User: The target is a DUF4242 domain-containing protein from a Chloroflexota bacterium.

Target sequence: MARFMCESYPIGIERNQLAATVDNAREIAAEMRAAGVLVNLLSSTFVPADDALFCVVEAPSDAEVISLGKRSGLQFAHVVEAFDVSTEAQTSRRE

Starting nanobody, numbered sequentially: EVQLVESGGGLVQAGGSLRLSCVASGITISNNWMAWYRQPPGNERDWVATISPEGITYADSVKGRFTVSRDNAKNTLYLQMNSLEPEDTATYYCWDVGDDIWGQGTLVTVSS

Folding the sequences together gives this model.
């Protein structure tokens, strides 16, 4: 499993509607897992100054991430593999 | 109508080889994101490999033994499986990522 940083620019969406959109994306990911697609939405963070939503998605490849974006309507403009950086060594508890 | 049909499964002895085919109709797969998944009997689906315009990635358990390729003229995705092990016993599915279409699957049984 790998982690992906996904950028979305939800211009014109109010914050409560953005929260609902992210909740729907989590439900879509759960439906995808039930259908056998290995994908998890781990986190979402909105940066108002940039009108940017950043999502961390876990999947075996970027294919599952692209499918989540398409199905959920989160229109990921940028999807890149990412790794957590920490002041302590990363361990198996992250698996 | 978009359809994926897997074939090439069967019974094979450990150490043997099989080539699976996934024939697509209603779409052209030449630049599509495609994946192979497998489902062992009584277990959840596992990821096997993904092919995209940027390249091909494999699960660690199959690296060096399995190879994905495609034939654009035949609109077909292949999974070449070498050095088969009993743990490779599963129903193998191809997945068209963009269209969200799965094939029906083809059963591979590897005997010891």

Expert: All structures and binding effects here come from calculation rather than experiment.

User: What do T50S, W95V and G98D do together in the nanobody?

Expert: Thr50 hydrogen-bonds to target Ser61, Trp95 rests against target Val37, Glu64 and Ser67, and Gly98's backbone bonds to target Lys70. The variant is predicted to bind much worse. It has no reliable placement on the target, and no single mutation can be blamed.

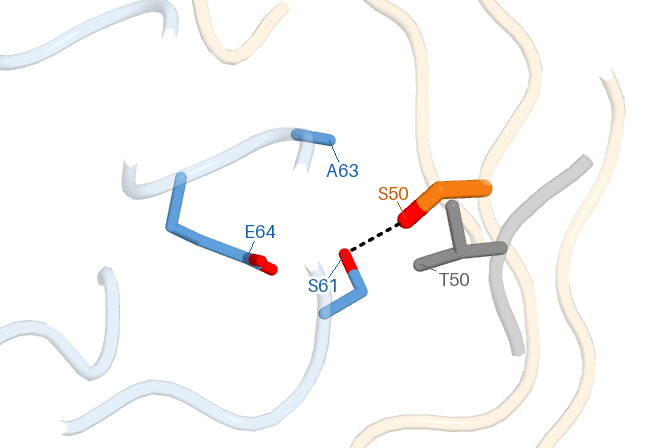
T50S near target Ser61, Ala63 and Glu64, with the old side chain gray, the new one orange and target residues blue. Each close-up shows one of several predicted models, with close polar atoms joined by dashes; the text counts only contacts that most of the models share.

User: And W95F alone?

Expert: This replaces the CDR3 tryptophan covering target Val37, Glu64 and Ser67. The calculation strongly disfavors it. No dependable complex emerges, perhaps because phenylalanine, though aromatic, spans less surface than tryptophan.

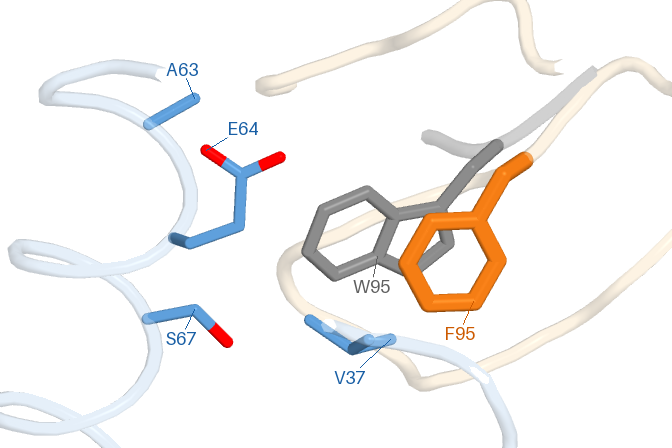
W95F beside target Val37, Glu64 and Ser67.

User: What about V97I?

Expert: Val97, also in CDR3, touches target Ala63. Isoleucine is expected to hurt badly. Its contacts are uncertain, but there may be no room for an extra carbon against the target helix.

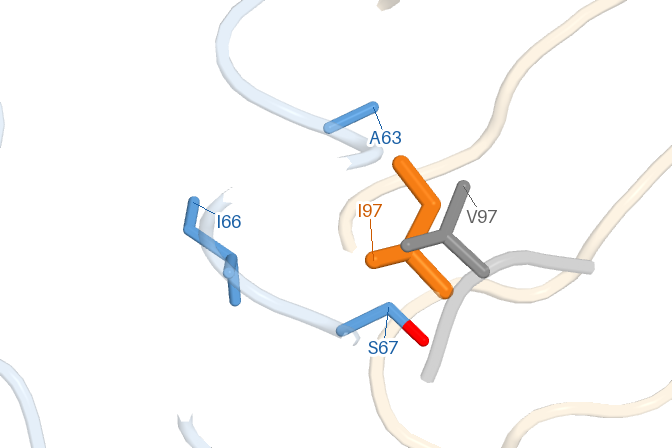
V97I with target Ala63, Ile66 and Ser67.

User: How do W33H, E54N and D100K fare?

Expert: Trp33 lies on target Asp62, Ala63 and Ile66, Glu54 sits near the like-charged Asp62, and Asp100 forms a salt bridge with target Arg71. Predicted binding is far worse, with no trustworthy pose. Facing arginine with lysine is a plausible cause, though the three effects cannot be separated.

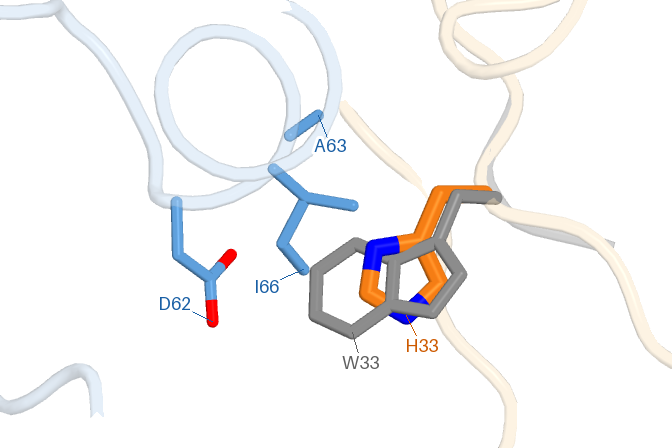
W33H overlaid on the earlier pose, with target Asp62, Ala63 and Ile66.

User: What does D99G do?

Expert: Asp99 in CDR3 has no steady partner on the target. Predicted binding is essentially unchanged, so the starting sequence remains the working design. Glycine finds no partner either, and binder Tyr37 loses its hydrogen bond to the backbone of target Leu38, apparently at little cost.

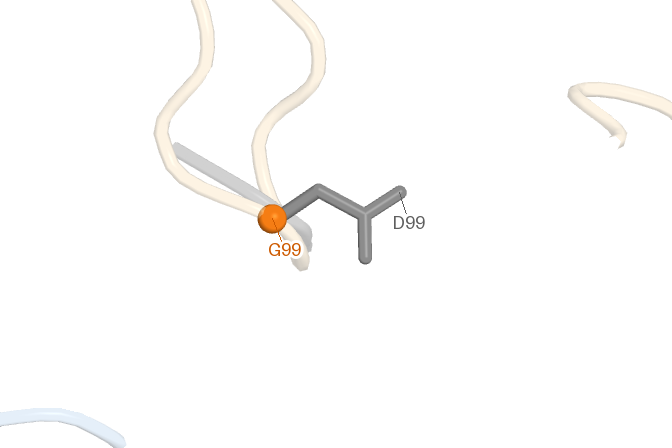
D99G, with no target residue close enough to draw.

User: And W33H by itself?

Expert: Now only the CDR1 tryptophan over target Asp62, Ala63 and Ile66 changes. This variant is predicted to bind better and becomes the working design. His33 still touches Ile66 and adds a hydrogen bond to Asp62, although binder Tyr37 loses contact with target Leu38. A smaller, polar ring probably suits this acidic spot, which suggests that the earlier triple suffers from its other mutations.

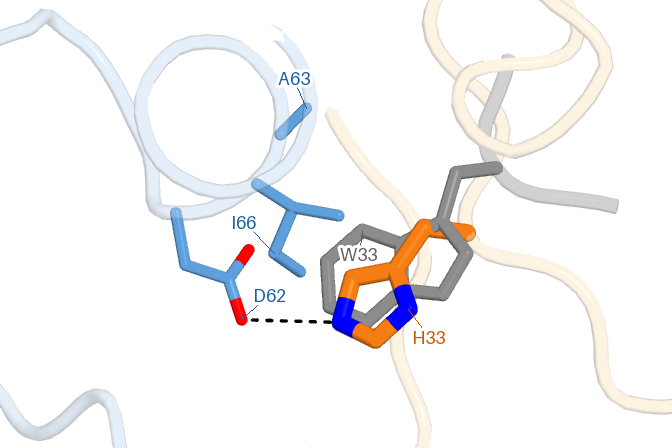
W33H against target Asp62, Ala63 and Ile66.

User: What happens with T50Q?

Expert: Thr50 in CDR2 nestles against target Ser61 and hydrogen-bonds to it. Glutamine is heavily disfavored by the calculation, which cannot place the binder with confidence. The longer side chain may overshoot a partner that threonine reaches comfortably.

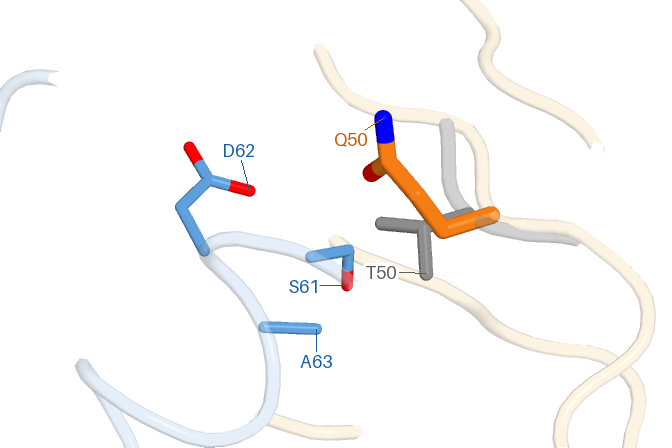
T50Q near target Ser61, Asp62 and Ala63.

User: And S52F?

Expert: Ser52 in CDR2 makes no consistent target contact. The mutation is expected to hurt greatly. No clear pose shows why, but a bulky, nonpolar ring could crowd nearby target Asp62.

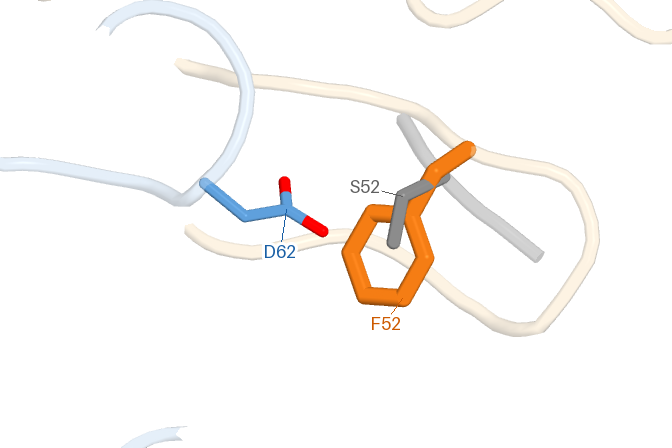
S52F beside target Asp62.

User: How about G98W?

Expert: Gly98 hydrogen-bonds through its backbone to target Lys70. The calculation is indifferent to the swap, so glycine stays. Trp98 keeps that bond and leans on target Ile66 and Lys70, while binder His33 and Tyr37 gain contact with target Ala63 and Leu38, respectively. There seems to be room here, but the added contacts bring no clear benefit.

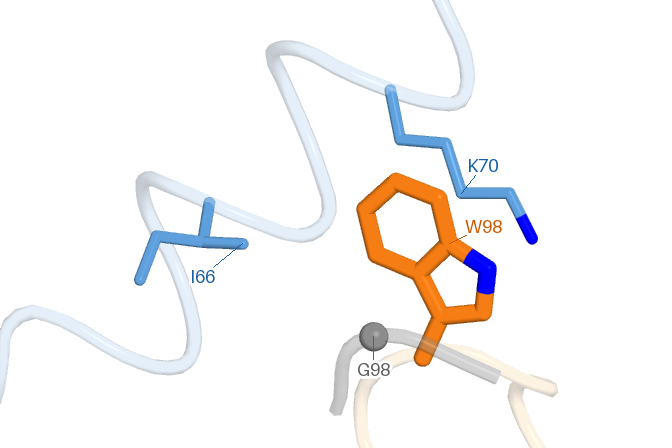
G98W with target Ile66 and Lys70.

User: What does D100R do?

Expert: Asp100 in CDR3 pairs with target Arg71. With arginine there, the nanobody is predicted to bind much worse. Its placement becomes unreliable, probably because attraction between opposite charges turns into repulsion.

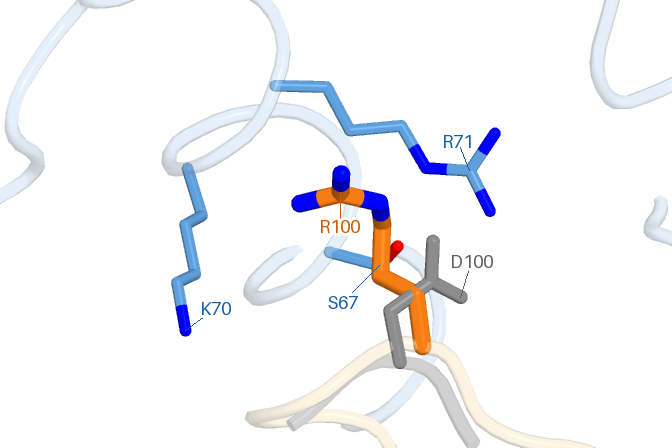
D100R overlaid on the earlier pose, near target Ser67, Lys70 and Arg71.

User: What about G55R, T57Y and D99E?

Expert: Gly55 has no steady contact, Thr57 only brushes target Ser61, and Asp99 grazes target Lys70. The calculation favors this combination, and all three enter the working design. Arg55 forms a salt bridge with target Glu81, while Tyr57 lies over target Ser61 and Asp62 and hydrogen-bonds to the latter. Binder Ser52 also bonds to Asp62, and binder Tyr37 meets target Val37. Glu99 has no stable partner, so the gain plausibly comes from CDR2, though no mutation is isolated.

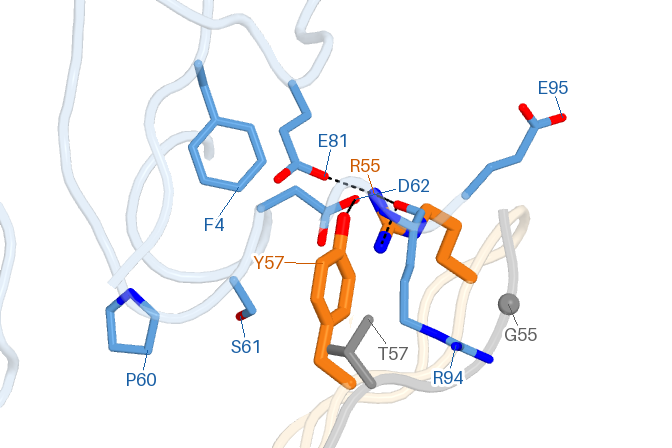
T57Y and G55R near target Ser61, Asp62 and Glu81.

User: And R55P, Y57R and W95E?

Expert: Arg55 pairs with target Glu81, Tyr57 covers target Ser61 and Asp62, and Trp95 contacts target Val37, Ala63, Glu64 and Ser67. Together the mutations are expected to hurt severely. No credible complex remains, possibly because a salt bridge and two aromatic surfaces go while a negative charge arrives beside Glu64.

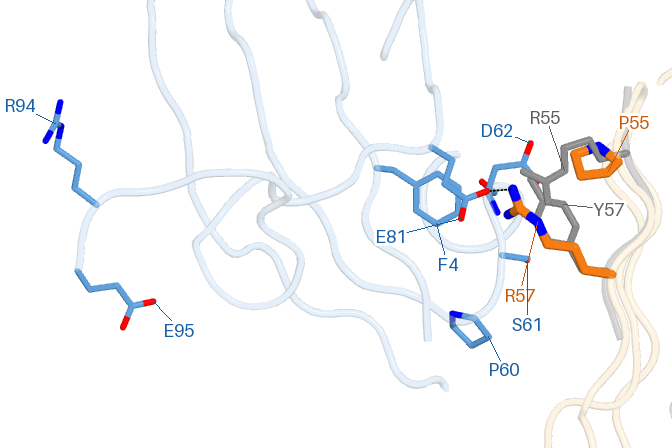
Y57R and R55P with target Ser61, Asp62 and Glu81.

User: How do S52T, Y57L and D100Y compare?

Expert: Ser52 and Tyr57 both hydrogen-bond to target Asp62, and Asp100 bridges to target Arg71. This variant is predicted to bind worse. Thr52 hardly reaches Asp62, Leu57 touches only target Ser61, and Tyr100 rests on target Ala35 and Arg71. Binder Arg55 also loses target Glu81. Binder Tyr37 and Trp102 gain hydrogen bonds to the target backbone, apparently too little to offset the lost polar pairings.

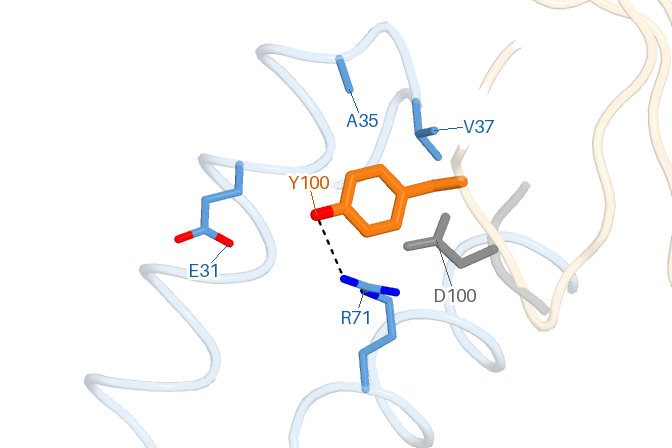
D100Y near target Ala35 and Arg71, with the old binder overlaid on the new pose.

User: What about Y57S alone?

Expert: Tyr57 sits against target Ser61 and bonds to target Asp62. The calculation disfavors serine by a wide margin. Ser57 merely skims Ser61, and the links from binder Ser52 to Asp62 and binder Arg55 to target Glu81 disappear. In this design, the ring may help position its CDR2 neighbors.

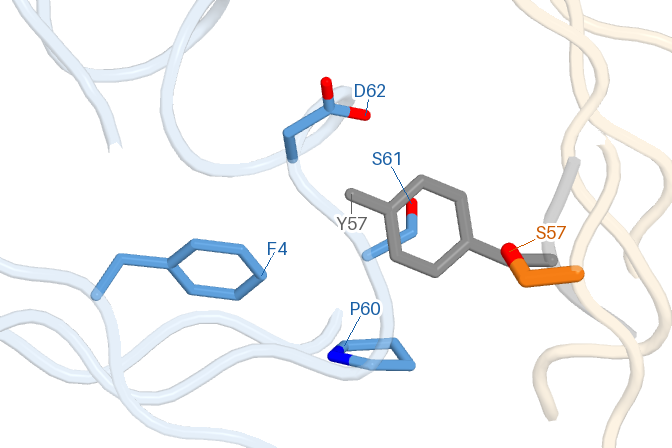
Y57S beside target Pro60, Ser61 and Asp62.

User: And V97A?

Expert: Val97 now contacts target Ala63, Ile66 and Ser67. Alanine is expected to help, and it joins the working design. It keeps the Ala63 contact and its backbone hydrogen-bonds to Ser67, although binder His33 loses its bond to target Asp62. A smaller side chain probably lets the loop approach the helix, consistent with isoleucine's poor showing.

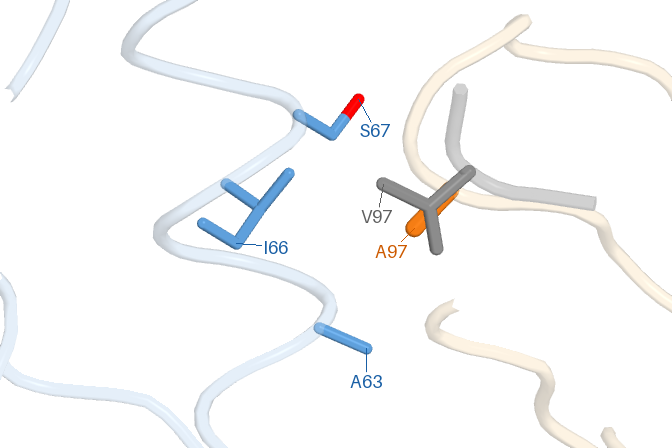
V97A against target Ala63, Ile66 and Ser67.

User: What do R55I, G98K and D100W do?

Expert: Arg55 and Asp100 form salt bridges with target Glu81 and Arg71, while Gly98 lightly touches target Lys70. The result is predicted to bind far worse. None of the new residues holds a steady contact, and binder Trp47 leaves target Ser61. Losing both bridges is a likely contributor.

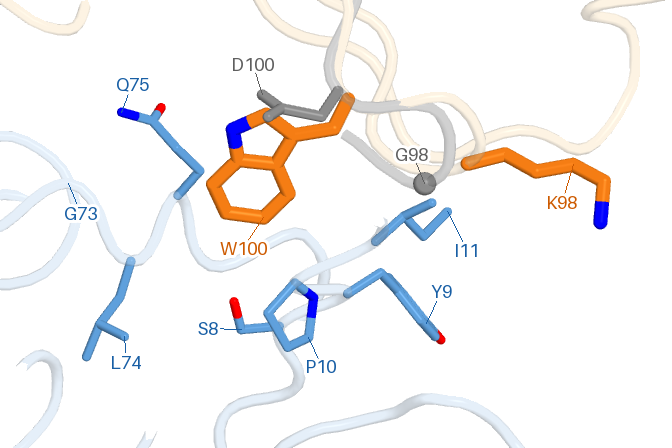
D100W and G98K near target Tyr9, Pro10 and Leu74, with the old binder overlaid on the new pose.

User: And R55S, Y57T and G98S?

Expert: Arg55 pairs with target Glu81, Tyr57 engages target Ser61 and Asp62, and Gly98 grazes target Lys70. Predicted binding stays about level, so the working design stands. Ser55 loses the bridge and Thr57 scarcely meets Ser61, but Ser98 bonds to Lys70 through both backbone and side chain, and binder His33 regains its bond to Asp62. These gains may compensate, so Arg55 and Tyr57 appear replaceable in some settings.

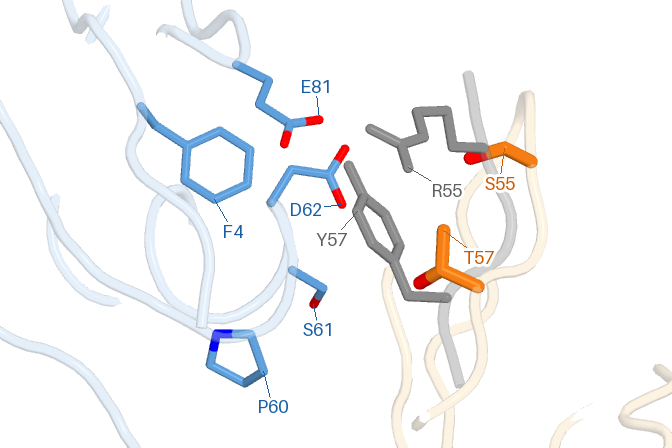
Y57T and R55S near target Ser61, Asp62 and Glu81.

User: Which design comes out best overall?

Expert: The one carrying W33H, G55R, T57Y, V97A and D99E, which is predicted to bind far better than the start, with a confidently modelled interface: EVQLVESGGGLVQAGGSLRLSCVASGITISNNHMAWYRQPPGNERDWVATISPERIYYADSVKGRFTVSRDNAKNTLYLQMNSLEPEDTATYYCWDAGEDIWGQGTLVTVSS

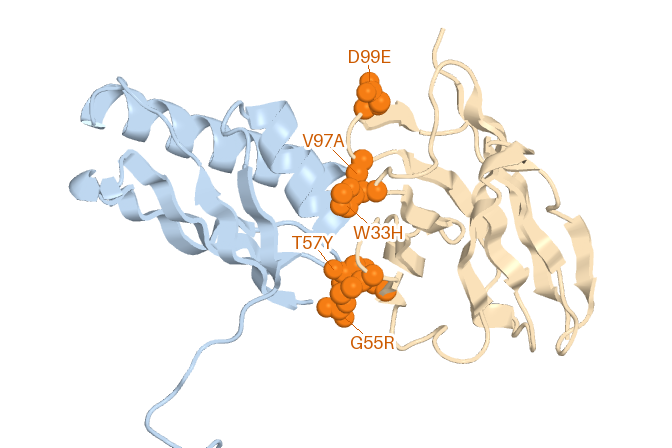
The final complex, with the target pale blue, the binder pale orange and side chains that differ from the start as orange spheres.

User: What does this target want from a binder?

Expert: The predictions favor a close fit along the target's stretch from Ser61 to Arg71. In CDR3, that means a broad tryptophan at 95, a small alanine at 97 and an aspartate at 100 facing target Arg71. Around target Ser61 and Asp62, they favor histidine at binder position 33 and short hydroxyl side chains at 50 and 52. Binder Tyr57 adds to that patch and Arg55 reaches target Glu81, though hydrogen bonds elsewhere may substitute. Framework Tyr37, Trp47 and Trp102 also contact the target, but their alternatives are untested.

Binder positions 98 and 99 tolerate some variety. The calculations argue against shrinking 95, adding bulk at 50, 52 or 97, cutting Tyr57 to serine on its own, or placing a positive charge at 100.